Single-residue changes in a nanobody designed against a gamma-glutamylcyclotransferase AIG2-like protein

The target was a bacterial gamma-glutamylcyclotransferase AIG2-like domain-containing protein.

Target sequence: MQHYLFVYGTLRQNANHPMHQLLAEHSCFGAMARYQARLYQVDYYPGAVPSNNSADQVVGELYQLIQPELLLPALDNYEECSPQFAQPHEYRREQQSVMLENGNSVVAWVYVYNRSTKGLTLIQSGDFLADKIAQ

Starting nanobody (VHH), numbered sequentially along the chain: EVQLVESGGGVVQPGGSLRLSCAASGFTSDNQYLSWVRQAPGKGPEWVSSISWDGVLKLYADSVKGRFTISRDNSKNTLYLQMNSLRPEDTALYYCARDRFTKRGRRFDYSSQGTLVTVSS

Modelled complex:
């Protein structure tokens, strides 16, 4: 069974975060992709929430995972959404449909923001790195 | 009880190599990292490298990537840091620590006493 991960925030290639090293070493970059969602500034990192509006698009990177049974638990711990962390978790890991530039869809794991977005700033571009908040 | 005991420090010329060891005991294996941390005189702690408990996942600070290699010998419950191409700015007290690394930062809740590495011509 093939696993994909869609990343849209600090795990992206140019976000300059050490956890990207784990992603890069245990996966292959597949493509740029878009996820139908709204992107919010949560802290130094963003959060995406699924949307039924096709105009809402989040820019990200799709990775084909080599060892998902190893990598995903480590990412869950980093995101504080593994079972030992108190509910509600800030993020939940779900399978979601993402769209490639060629129009094809892929089912991928996504860390979806799991708290209220009230008071959070919407990232209008849908592209965390275009806003340069990841610094 | 959790214990970390390090060794292998010393004086070396620039471009030289050293290998640090850290004997670890009393740990549980649940999604924790063992890390090397260094502290230069008069400065705060600087994270250097991490390895997952099973030895498979490894992370490096940009300042040491390509020069340092972290590894673990599961049979001896020992963590290693191979330091090559050493520079004067690598001079520091090096210690190993349990690292509860998440998106909220690093939390070192157990650490060894440290071993001094001096890189000087």
């Amino acid at each position: 069974m093939q696993h994909y991960l869609f990343v849209y925030g600090t795990l992206r290639q140019n976000a300059n975060h050490p956890m990207h090293q784990l992603l890069a070493e245990h996966s292959c970059f597949g493509a740029m992709a878009r996820y139908q969602a709204r992107l919010y500034q949560v802290d130094y990192y963003p959060g995406a929430v699924p949307s039924n509006n096709s105009a809402d698009q989040v820019v990200g990177e799709l990775y084909q995972l080599i060892q998902p049974e190893l990598l995903l638990p480590a990412l869950d711990n980093y995101e504080e959404c593994s079972p030992q962390f108190a509910q509600p978790h800030e993020y939940r890991r779900e399978q979601q449909s993402v769209m490639l530039e060629n129009g094809n869809s892929v089912v991928a794991w996504v860390y979806v923001y799991n708290r209220s977005t009230k008071g959070l700033t919407l990232i209008q571009s849908g592209d965390f790195l275009a806003d340069k908040i990841a610094q | 009880e959790v214990q970390l005991v390090e060794s292998g420090g010393g004086v070396v010329q620039p471009g030289g190599s050293l290998r640090l060891s850290c004997a670890a005991s009393g740990f549980t294996s649940d999604n924790q990292y063992l890390s090397w941390v260094r502290q230069a005189p008069g400065k705060g702690p600087e994270w250097v490298s991490s390895i997952s408990w099973d030895g498979v996942l490894k992370l490096y600070a940009d300042s040491v990537k390509g020069r340092f290699t972290i590894s673990r010998d599961n049979s001896k419950n020992t963590l290693y840091l191979q330091m090559n191409s050493l520079r004067p700015e690598d001079t520091a007290l090096y210690y190993c620590a349990r690292d509860r690394f998440t998106k909220r930062g690093r939390r070192f809740d157990y650490s060894s006493q440290g071993t001094l590495v001096t890189v000087s011509s």

All structures and binding effects were computed rather than measured, and may be mistaken.

The first mutant carried Phe101Tyr, at a binder position whose ring rested against Met19 and Tyr78 of the target. Predicted binding improved after the change, and the mutant became the incumbent, the best design so far and the base for further changes. Tyr101 touched the same target residues, so the contacts did not explain the gain. Tyrosine keeps the aromatic ring and adds a hydroxyl, which may have suited a partly exposed site.

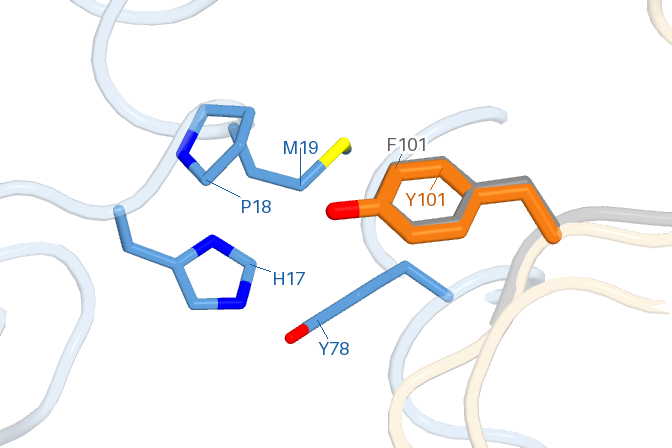
Phe101Tyr is shown with the old side chain in gray, the new one in orange, and target residues His17, Pro18, Met19 and Tyr78 in blue. Only one of the repeated predictions is pictured each time, with dashes for its possible hydrogen bonds; a bond that most other predictions lack is treated as absent in the text.

Ser52Phe replaced a small polar binder residue that had no persistent contact with the target. The prediction was for better binding, and the change joined Tyr101 in the incumbent. Phe52 lay against Ala74, in a helix of the target. The larger side chain probably bridged a gap that serine could not, and the small methyl group of alanine would leave room for a ring to approach.

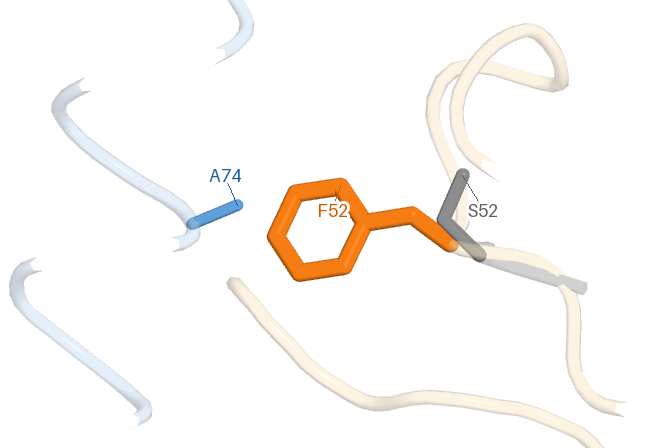
Ser52Phe is shown beside target residue Ala74.

Leu57Ile moved the branch point of a binder side chain that touched Leu22 and His26 of the target. Interaction was predicted to be disfavoured in this mutant, and Leu57 was retained. Ile57 kept both partners and also reached the target's Leu70 and Ala74, while binder Phe52 gained contact with target Asn77. These added contacts did not account for the decline. Isoleucine branches next to the backbone and may have fitted with some strain.

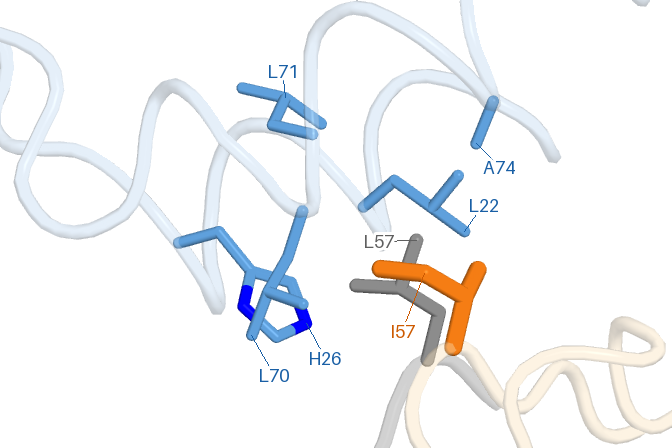
Leu57Ile is shown among target residues Leu22, His26, Leu70, Leu71 and Ala74.

Leu59His altered a binder leucine that sat against Met19, Gln21 and Leu22 on a target helix. In modelled binding the mutant fell far short of the incumbent, and it was discarded. It could not be placed reliably on the target, so no contacts could be assigned to His59. A rigid, polar imidazole was probably a poor substitute for leucine on this largely nonpolar patch.

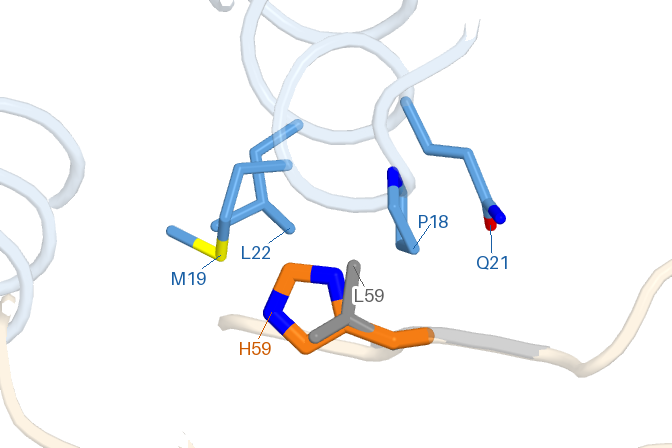
Leu59His is shown with the mutant overlaid on the earlier design's pose, near target residues Pro18, Met19, Gln21 and Leu22.

Asp54Trp put a large aromatic group in place of a binder aspartate that touched target Leu70. With this change the binder was expected to bind less tightly, and the incumbent stood. Trp54 lay against target Pro73 instead of Leu70. The indole may have been too bulky to sit where the aspartate had, and its new contact apparently did not compensate.

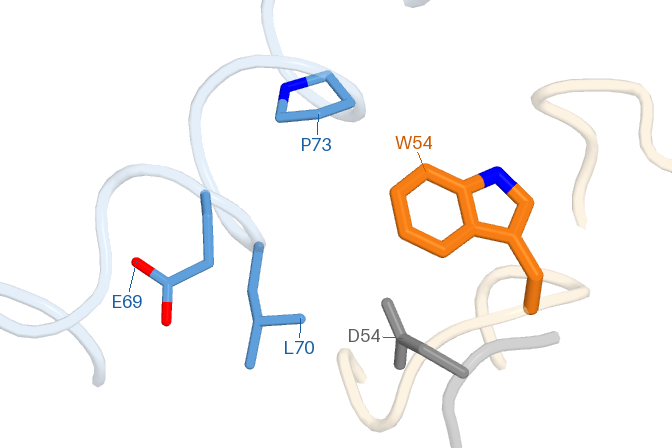
Asp54Trp is shown with target residues Glu69, Leu70 and Pro73.

Leu59Phe exchanged the binder leucine that contacted target Met19, Gln21 and Leu22 for a nonpolar aromatic residue. Computed binding was reduced, so the leucine stayed. Phe59 preserved those contacts and extended to target Pro18. The penalty was smaller than with histidine, which suggested that nonpolar character mattered here, and that the branched shape of leucine matched the helix surface better than a flat ring.

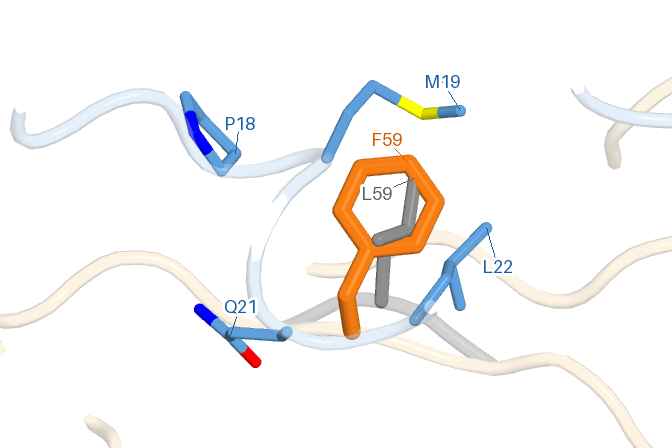
Leu59Phe is shown with target residues Pro18, Met19, Gln21 and Leu22.

Val56Ser replaced a binder valine that leaned on target Leu70. The prediction came out far worse than for the incumbent, and the change was dropped. Ser56 only grazed Leu70. Elsewhere, the backbone of binder Asn31 formed a hydrogen bond to target Asn77, binder Lys103 formed one to the backbone of target Glu79, and binder Arg107 made a salt bridge with target Glu80. These polar gains apparently could not offset the loss of nonpolar cover over Leu70.

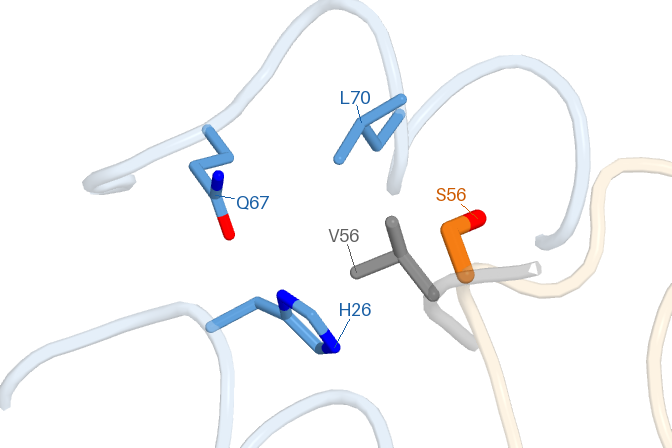
Val56Ser is shown with target residues His26, Gln67 and Leu70.

Tyr33Glu introduced a negative charge in place of a binder tyrosine that only brushed Met19, Leu22 and Ala74 of the target. The modelled interaction was essentially unaffected, and the incumbent kept Tyr33. Glu33 made no lasting contact with the target, while binder Trp53 picked up target Pro73. The tyrosine's glancing contacts seemed to contribute little, or their loss was balanced by the new one.

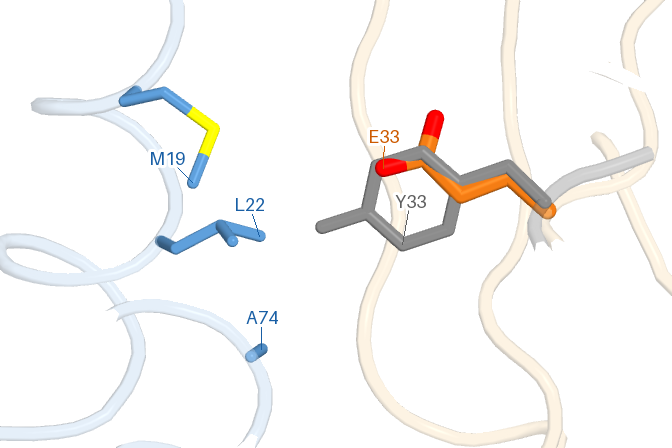
Tyr33Glu is shown with target residues Met19, Leu22 and Ala74.

Tyr33Phe removed only the hydroxyl from the same tyrosine at the fringe of target Met19, Leu22 and Ala74. This mutant underperformed the incumbent in predicted binding and was set aside. Phe33 settled against Met19, and the binder shifted on the target. Binder Val56, Leu57 and Leu59 lost their respective contacts with target Leu70, His26 and Met19. Binder Asn31 and Trp53 now met target Ala74 and Leu70, respectively, and binder Asp54 came near the like charge of target Glu25. Since glutamate had been tolerated, the cost probably arose from this rearrangement rather than from any strict need for tyrosine.

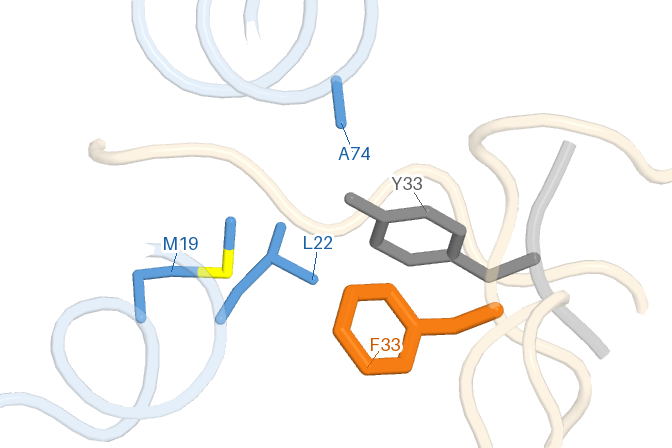
Tyr33Phe is shown with target residues Met19, Leu22 and Ala74.

Leu59Asp placed a short, charged side chain where the binder's leucine met target Met19, Gln21 and Leu22. The mutant was expected to bind far less tightly and was not carried forward. Asp59 had no stable partner on the target, and the binder moved. Its Val56 left target Leu70 for Glu25, its Leu57 parted from target His26, and its Tyr60 lost a backbone hydrogen bond to target Gln21. Binder Asn31 and Trp53 again reached target Ala74 and Leu70. Burying a carboxylate against nonpolar residues is costly, which was the likely cause and agreed with histidine faring worse than phenylalanine here.

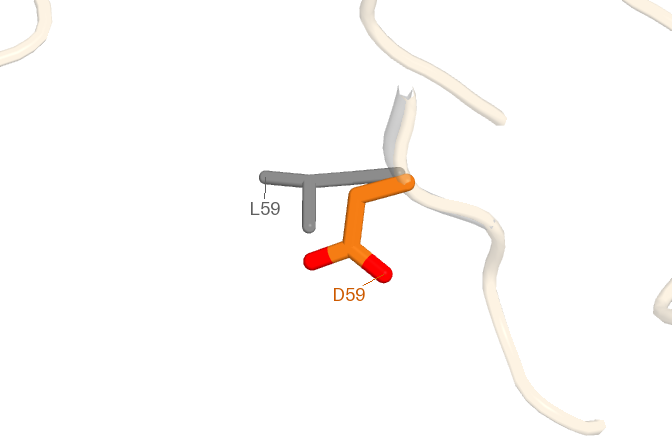
Leu59Asp is shown with the earlier binder overlaid on the new pose, and no target residue is close enough to be drawn.

Asn31Lys replaced a binder asparagine that, in the incumbent, made only marginal contact with Asn77 and Gln84 of the target. Binding was predicted to improve, and the mutant became the incumbent, now carrying Lys31, Phe52 and Tyr101. Lys31 itself had no consistent contact with the target, but binder Lys103 gained a hydrogen bond to the backbone of target Glu79. The benefit may have been indirect, or may have reflected longer-range attraction to an acidic target. The contacts did not settle the question.

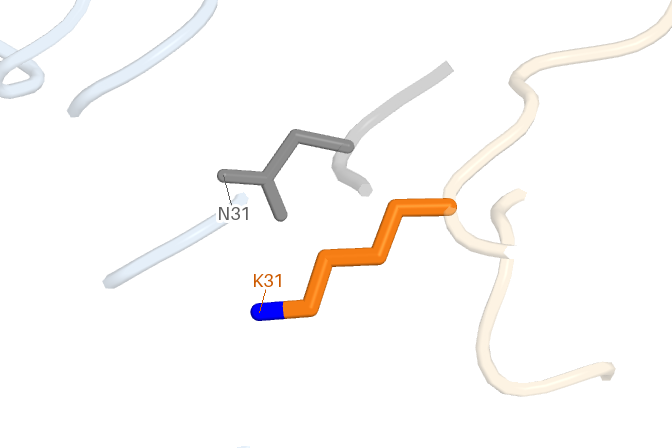
Asn31Lys is shown with the earlier binder superimposed on the new pose, with no target residue near enough to appear.

Lys103Pro changed a binder lysine that lay against Tyr45, Tyr78, Glu79 and Tyr91 of the target and formed salt bridges with Glu79 and Glu90. Its backbone was hydrogen-bonded to target Tyr44 and to the backbone of Tyr78, and it also bonded to the backbone of Glu79. The computed outcome was far worse binding, and Lys103 was kept. No dependable model of the complex emerged. Proline has no positive charge, long side chain or backbone amide hydrogen, and it restricts loop shape, so it probably disrupted several of these interactions at once.

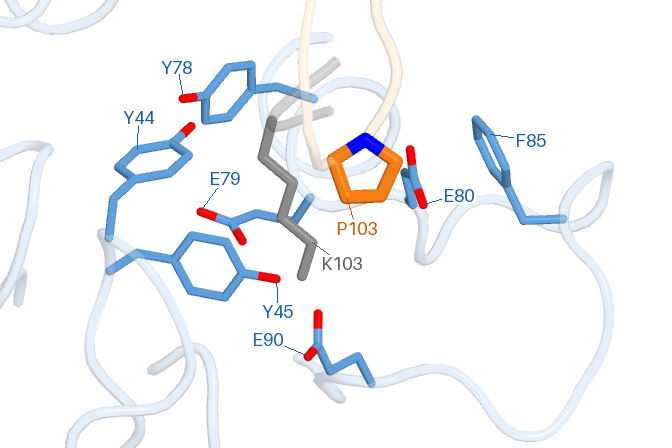
Lys103Pro is shown with the mutant overlaid on the earlier design's pose, among target residues Tyr44, Tyr45, Tyr78, Glu79, Glu80, Phe85 and Glu90.

Asp54Ile substituted a branched nonpolar residue for the binder aspartate that adjoined target Leu70. Interaction was predicted to be strongly disfavoured, and the incumbent was unchanged. Ile54 did not hold contact with the target. Binder Phe52 moved from target Met19 and Leu22, which it touched in the incumbent, to Pro73 and Asn77, and binder Trp53 lost target Ala74. Both nonpolar replacements at position 54 had fared poorly, suggesting that aspartate, which is common in tight turns, helped shape this loop.

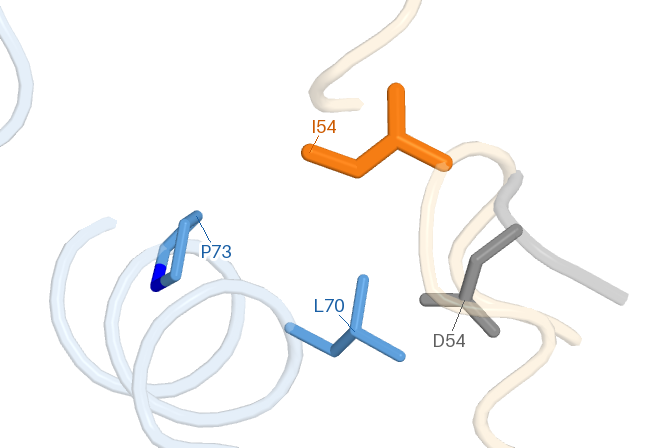
Asp54Ile is shown with target residues Leu70 and Pro73.

Arg104His shortened a binder arginine that lay along target Glu80, formed salt bridges with Glu80 and Glu90, and hydrogen-bonded to Tyr45, while sitting near the like charge of target Arg115. The mutant's modelled binding trailed that of the incumbent, and Arg104 remained. His104 still touched Glu80 and made hydrogen bonds to it and to Tyr45, but the salt bridges were gone. Binder Lys103 also lost its salt bridge with Glu90 and its bond to the Glu79 backbone. Histidine is mostly uncharged at neutral pH, and the lost attraction probably outweighed any relief of repulsion from Arg115.

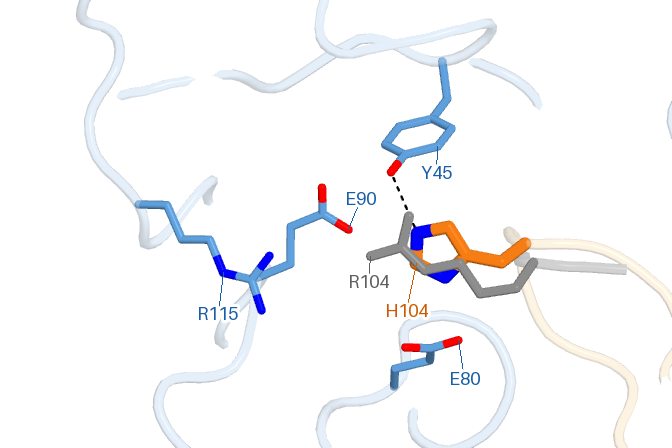
Arg104His is shown with target residues Tyr45, Glu80, Glu90 and Arg115.

Leu57Asp put a carboxylate at a binder position that by then contacted Leu22, His26 and Leu70 of the target. With this change, much weaker binding was expected, and the leucine was kept. Asp57 still touched Leu22 and formed a hydrogen bond to His26, but no longer reached Leu70. Binder Phe52 gave up target Met19 and Leu22 and gained Asn77, while binder Trp53 lost target Ala74. The hydrogen bond probably could not pay for a charge among nonpolar side chains. Together with the milder loss for isoleucine, this suggested that both hydrophobicity and shape mattered at position 57.

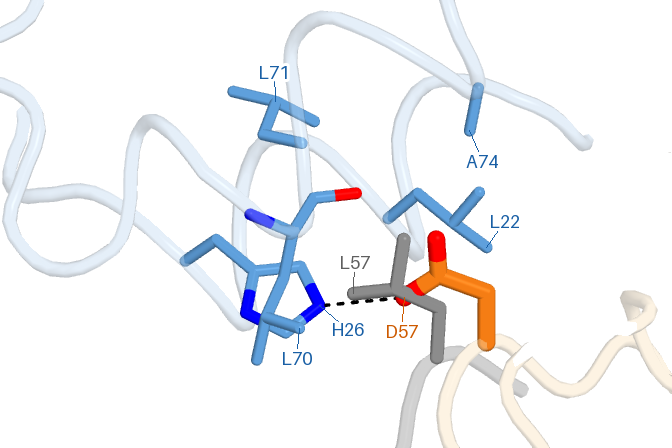
Leu57Asp is shown among target residues Leu22, His26, Leu70, Leu71 and Ala74.

The best design overall combined Asn31Lys, Ser52Phe and Phe101Tyr. It was predicted to bind far better than the starting nanobody, and its interface was modelled with confidence.

Final sequence: EVQLVESGGGVVQPGGSLRLSCAASGFTSDKQYLSWVRQAPGKGPEWVSSIFWDGVLKLYADSVKGRFTISRDNSKNTLYLQMNSLRPEDTALYYCARDRYTKRGRRFDYSSQGTLVTVSS

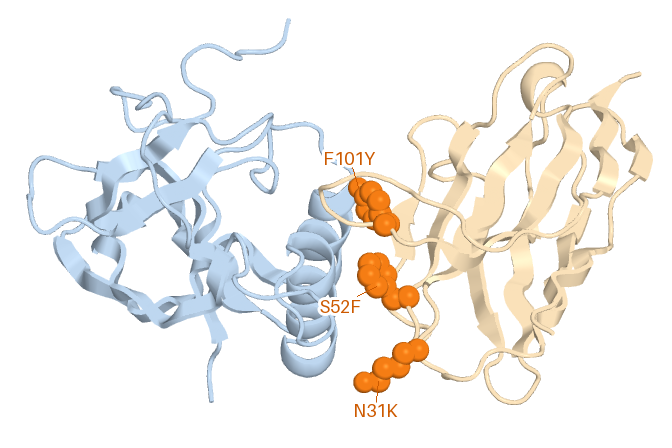
The whole final complex is shown with the target in pale blue, the binder in pale orange, and the side chains changed by Asn31Lys, Ser52Phe and Phe101Tyr as orange spheres.

Overall, the predictions favoured a binder that matched two regions of the target. On the largely nonpolar helical surface formed by Met19, Leu22, His26, Leu70 and Ala74, they favoured phenylalanine at binder position 52, valine at 56, and leucines at 57 and 59, with aspartate retained at 54. Binder Trp53 and the backbone of Tyr60 also contacted these helices but were not varied. At the target's cluster of tyrosines and glutamates, including Tyr45, Tyr78, Glu79, Glu80 and Glu90, the predictions favoured the long, positively charged Lys103 and Arg104 of the binder, next to the untested Thr102. Tyrosine was preferred to phenylalanine at binder position 101, which spanned the two regions, and lysine to asparagine at the peripheral position 31.

The predictions weighed most heavily against polar or acidic residues at binder positions 56, 57 and 59, isoleucine at 54 and proline at 103. They also disfavoured isoleucine at 57, phenylalanine at 33 or 59, tryptophan at 54 and histidine at 104. Added contacts alone were a poor guide to predicted binding, which tended to favour side chains that suited the local shape and charge while leaving the existing packing in place.